Biochemist: The target is single-stranded DNA-binding protein from Acetobacter: MMSGSVNRVILIGNLGADPVLATRDDIDMRTASFPLATSESWSDSGSGRRKQKREWHQVVCLDARVVRVVEHGCRKGAQVMIEGRLRTREWTDEQGVRAKRTEIVIDGPGCDLRVLEPARGGRPTRDRRRRRTPYADQ

The starting minibinder is: QEDPEALFYELQILADNKIKSKKLQKIIEKHGGEFEKMLKDPEFRKVMSEKVPKFMKVYERYEKAKKAQ

All structures and binding outcomes here are predictions, with no measurements behind them.

What does K to Y at binder position 51 do?

Structural biologist: K51, in helix 4, has no lasting target contact. Computed binding goes down sharply, and the mutant cannot be placed reliably on the target. The contacts don't explain why.

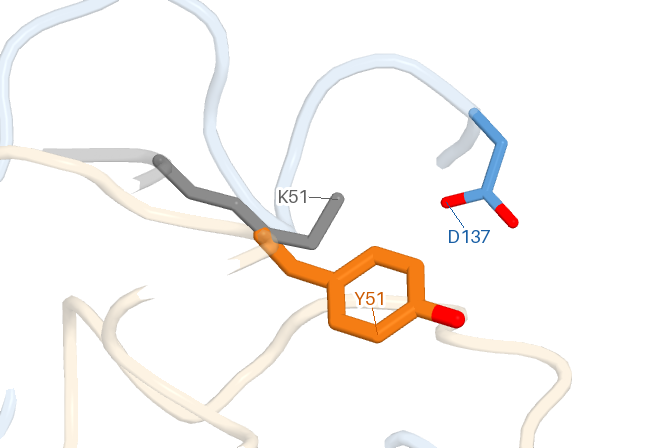
K to Y at position 51 with target D137, showing the old side chain in gray, the new in orange and target residues in blue. Dashes in these pictures mark polar contacts in a single prediction; the description keeps to bonds found in a majority of the models.

Biochemist: And P to N at position 53?

Structural biologist: This loop proline also lacks a steady target partner. Predicted binding is greatly reduced, with no dependable pose. Proline's rigidity may help hold the binder's shape.

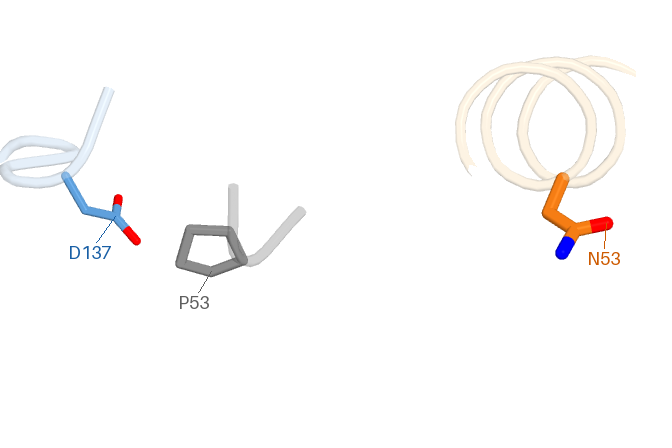
P to N at position 53, overlaid on the earlier pose, with target D137.

Biochemist: What about K to N at position 18?

Structural biologist: K18, ending helix 1, grazes target D25. The mutant is a much better predicted binder and becomes the baseline. N18 still only grazes D25, but binder I19 gains a backbone hydrogen bond to it and packs against target D26. Asparagine may favor a turn that seats the following loop.

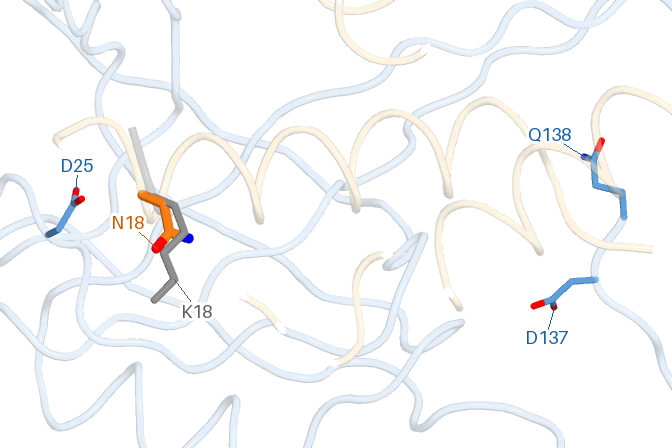
K to N at position 18, with target D25, D137 and Q138.

Biochemist: How does E to Y at position 5 fare?

Structural biologist: E5, in helix 1, lies against target W56 and hydrogen-bonds to it. Computed binding falls steeply, and no convincing complex emerges. The ring may be too bulky to preserve that pairing.

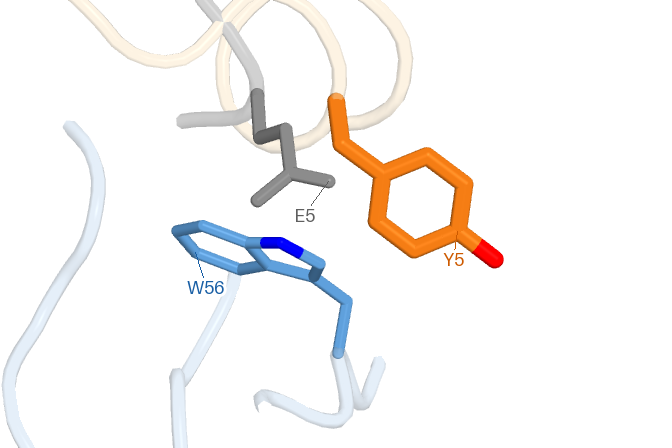
E to Y at position 5, with target W56.

Biochemist: And A to L at position 6?

Structural biologist: A6, in helix 1, nestles against target G16 and W56. This is a far poorer predicted binder, with no reliable placement. Leucine probably needs more room than the site offers.

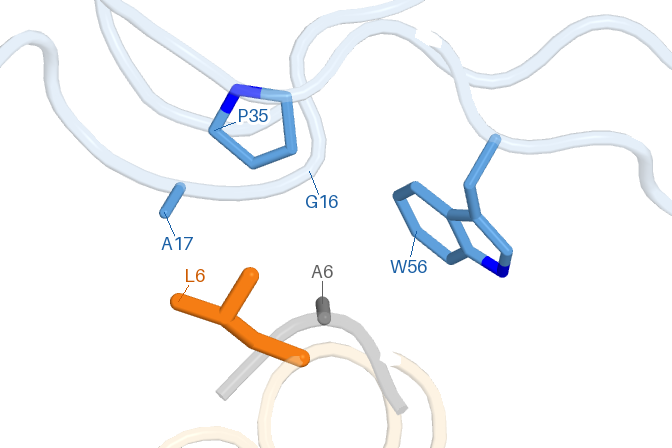
A to L at position 6, with target G16, A17, P35 and W56.

Biochemist: What happens with I to S at position 13?

Structural biologist: I13, in helix 1, rests on target strand residues V20, S33, F34 and Q58. Predicted binding is greatly reduced. Serine keeps V20 and hydrogen-bonds to S33 and Q58, but loses F34. Despite some gains elsewhere, binder N17 and I19 lose contacts with target D25 and W91, respectively. The new hydrogen bonds apparently cannot replace hydrophobic packing.

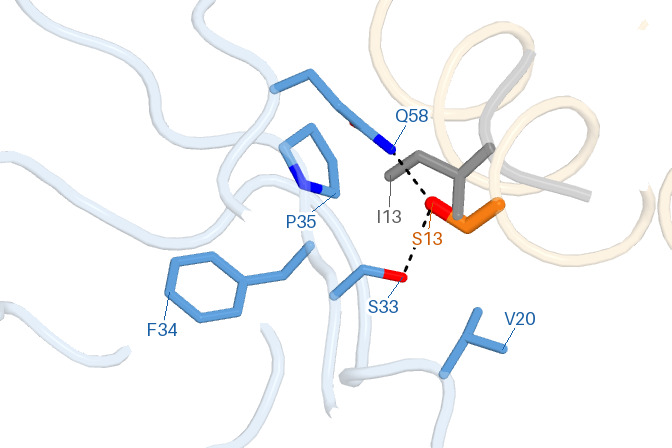
I to S at position 13, with target V20, S33, F34 and Q58.

Biochemist: And E to K at position 29?

Structural biologist: In the baseline, E29 of helix 2 just brushes target Q95. Computed binding goes up, and the mutation is kept. Lysine packs against target Q95 and V97, while binder D16 picks up target W91. The added packing may help, as may removing a negative charge near target D93.

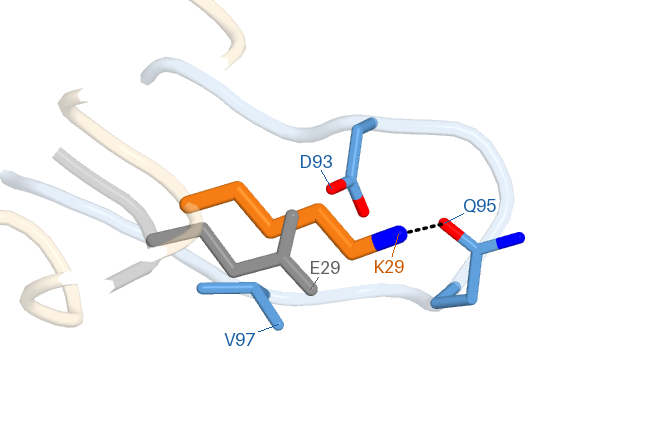
E to K at position 29, with target D93, Q95 and V97.

Biochemist: What about E to F at position 5?

Structural biologist: E5 still packs and hydrogen-bonds with target W56. The mutant is a much poorer predicted binder, without a credible pose. Both aromatic replacements fare badly, suggesting that glutamate's slimmer, polar side chain matters.

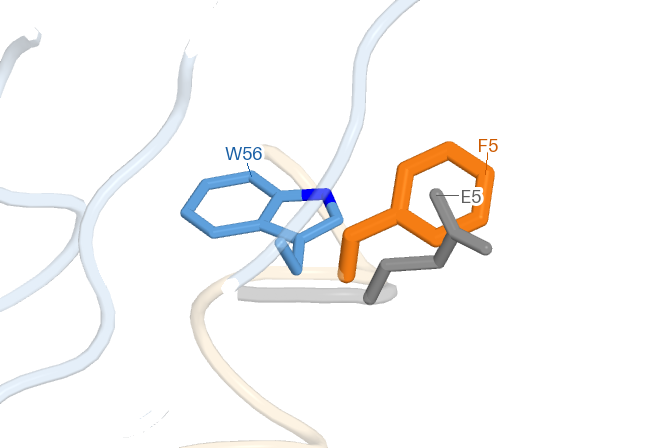
E to F at position 5, overlaid on the earlier pose, with target W56.

Biochemist: And L to I at position 14?

Structural biologist: L14, in helix 1, touches target V20. Predicted binding is essentially unchanged, so leucine stays. Isoleucine meets V20 too, probably supplying similar hydrophobic surface, and neighbors' new contacts with target P35 and Q58 bring no clear benefit.

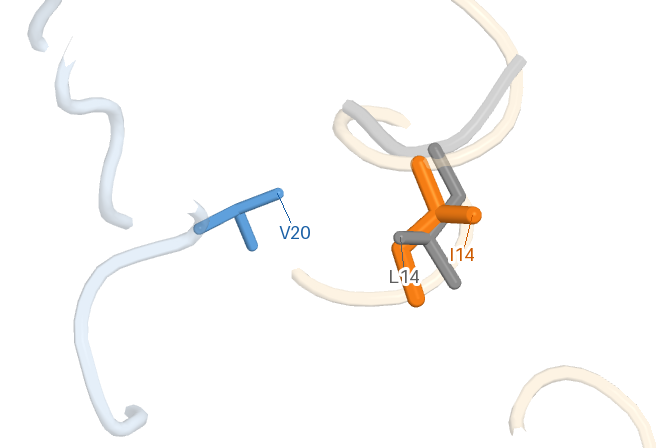
L to I at position 14, with target V20.

Biochemist: What does E to K at position 10 do?

Structural biologist: E10, in helix 1, sits against target A17. Computed binding holds about level, and the baseline stands. Lysine keeps A17, reaches target V20 and hydrogen-bonds to the backbone of target D18. Restraining its flexible chain may offset those gains.

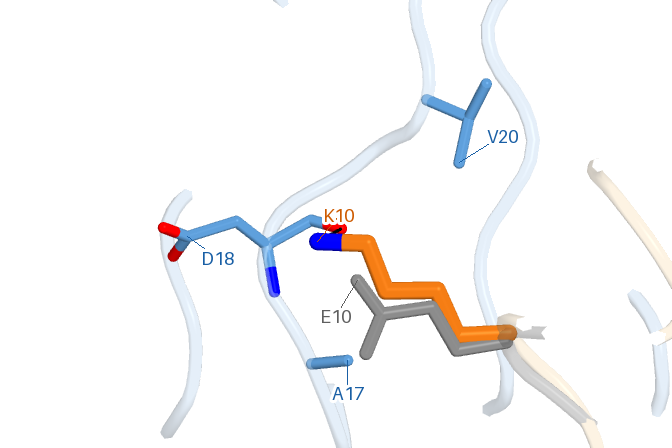
E to K at position 10, with target A17, D18 and V20.

Biochemist: How about I to L at position 13?

Structural biologist: I13 covers target V20, S33, F34 and Q58. Predicted binding is reduced. Leucine retains all but V20. Taken with serine's larger loss, this suggests that hydrophobic bulk matters and isoleucine's branching fits better.

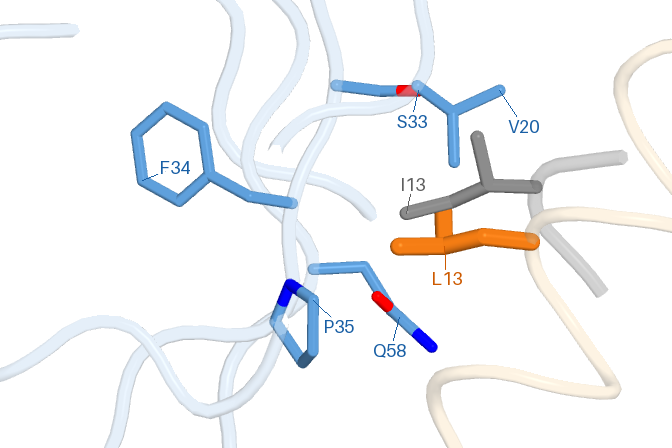
I to L at position 13, with target V20, S33, F34 and Q58.

Biochemist: And N to R at position 17?

Structural biologist: N17, in helix 1, leans on target R24 and makes a backbone-to-backbone hydrogen bond with target D25. Computed binding drops heavily, leaving the pose uncertain. A long, positive side chain may crowd or repel R24.

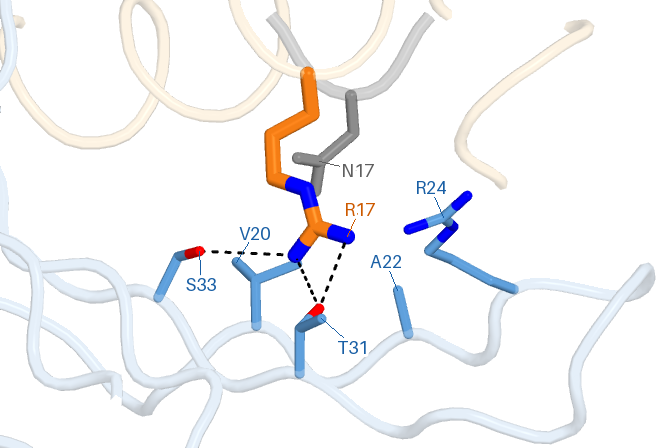
N to R at position 17, with target V20, A22 and R24.

Biochemist: What about G to A at position 33?

Structural biologist: This loop glycine skims target A99. The mutant is a poorer predicted binder. Alanine packs against target W91 and A99, and W91 gains binder I28 as a partner but loses binder D16. The added methyl may strain the loop or disturb that packing.

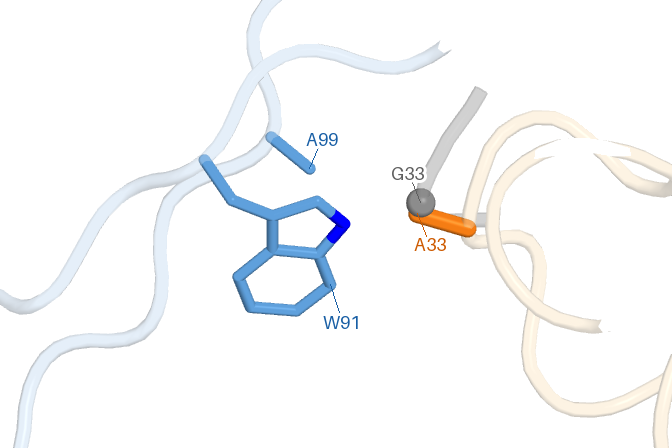
G to A at position 33, with target W91 and A99.

Biochemist: How does Y to R at position 9 fare?

Structural biologist: Y9, in helix 1, lies across target P35, W56 and Q58. Predicted binding is sharply reduced. The binder adopts a different pose, with R9 near the like charges of target R24 and R89. The ring likely anchors the original arrangement.

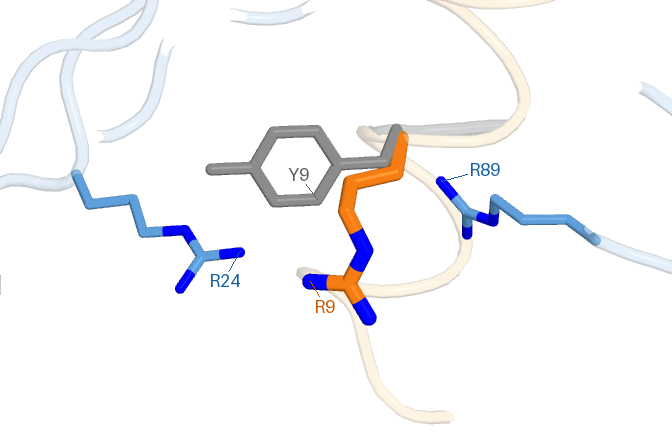
Y to R at position 9, with the old binder overlaid on the new pose, and target R24 and R89.

Biochemist: And A to S at position 6?

Structural biologist: A6 fits against target G16 and W56. Computed binding goes down. Serine keeps both and hydrogen-bonds to the G16 backbone. Its small size probably makes it less disruptive than leucine, but burying a hydroxyl may cost more than the bond returns.

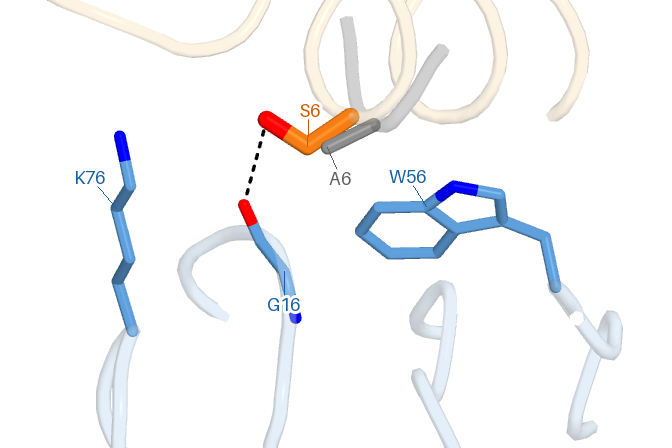
A to S at position 6, with target G16, W56 and K76.

Biochemist: What happens with I to W at position 19?

Structural biologist: Loop residue I19 touches target D26 and W91, and its backbone hydrogen-bonds to target D25. Predicted binding is about the same, so isoleucine remains. Tryptophan keeps that bond and W91, trading D26 for target R89 and E90, while binder D16 loses W91. Gains and losses plausibly cancel.

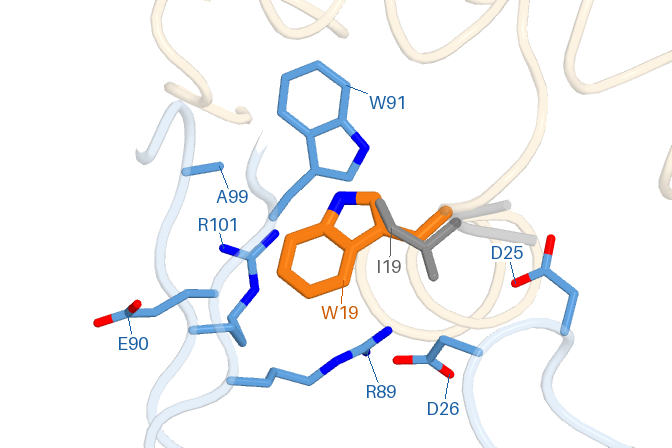
I to W at position 19, with target D25, D26, R89, E90 and W91.

Biochemist: And L to Y at position 14?

Structural biologist: L14 rests on target V20. Predicted binding is improved, making this the baseline. Tyrosine also contacts V20, while the binder's Y9 backbone and Q12 gain hydrogen bonds to target Q58. The ring may seat the helix better, though the Q12 bond also appears in mutants that bring no improvement.

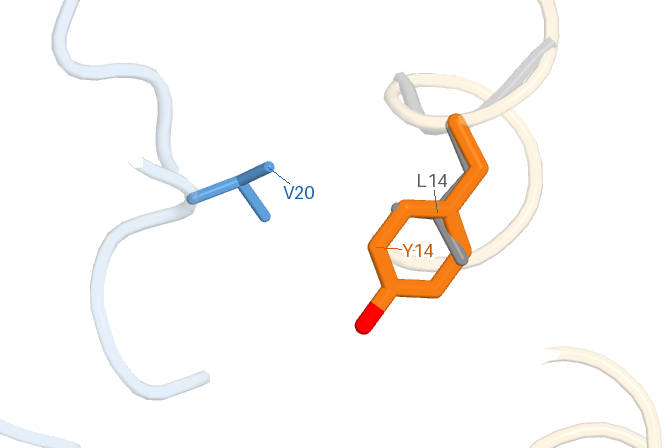
L to Y at position 14, with target V20.

Biochemist: What about D to K at position 16?

Structural biologist: D16, in helix 1, forms a salt bridge with target R101 and a backbone hydrogen bond with target R89, touches target W91 and lies near target E103. The mutant is a far poorer predicted binder, with no trustworthy pose. Repulsion from R101 probably outweighs any attraction to E103.

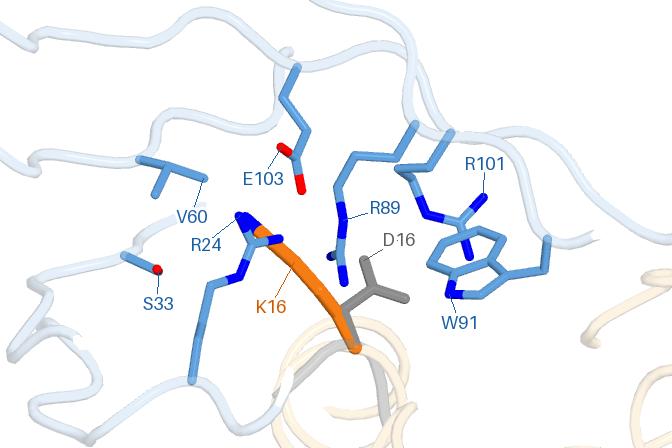
D to K at position 16, overlaid on the earlier pose, with target R89, W91, R101 and E103.

Biochemist: Which design ranks highest overall?

Structural biologist: The one combining K to N at position 18, E to K at position 29 and L to Y at position 14. It is a much better predicted binder than the start, with a confidently modelled interface: QEDPEALFYELQIYADNNIKSKKLQKIIKKHGGEFEKMLKDPEFRKVMSEKVPKFMKVYERYEKAKKAQ

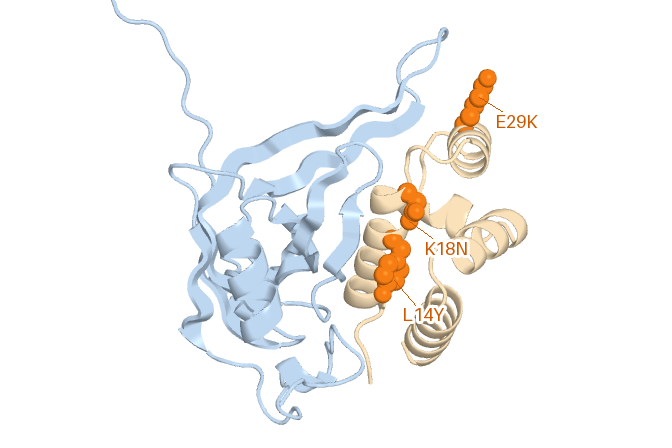
The final complex, with the target pale blue, the binder pale orange and side chains that differ from the start as orange spheres.

Biochemist: So what does this target want from a binder?

Structural biologist: The predictions favor an interface carried by helix 1. Around target W56, they prefer glutamate at binder position 5, a small nonpolar alanine at 6 and tyrosine at 9. Around target V20, they prefer branched, hydrophobic isoleucine at 13 and tyrosine at 14. Aspartate at 16 pairs with target R101, and asparagines at 17 and 18 lead into a loop whose backbone engages target D25.

Lysine is favored over glutamate at 29, although its packing does not persist in the final model, where it sits near the like charge of target R98. Positions 10 and 19 tolerate lysine and tryptophan, respectively.

The predictions disfavor aromatic rings at 5, bulk or polarity at 6, serine or leucine at 13, and positive charge at 9, 16 or 17. They also favor keeping the binder's G33, K51 and P53, even though these make little or no contact with the target.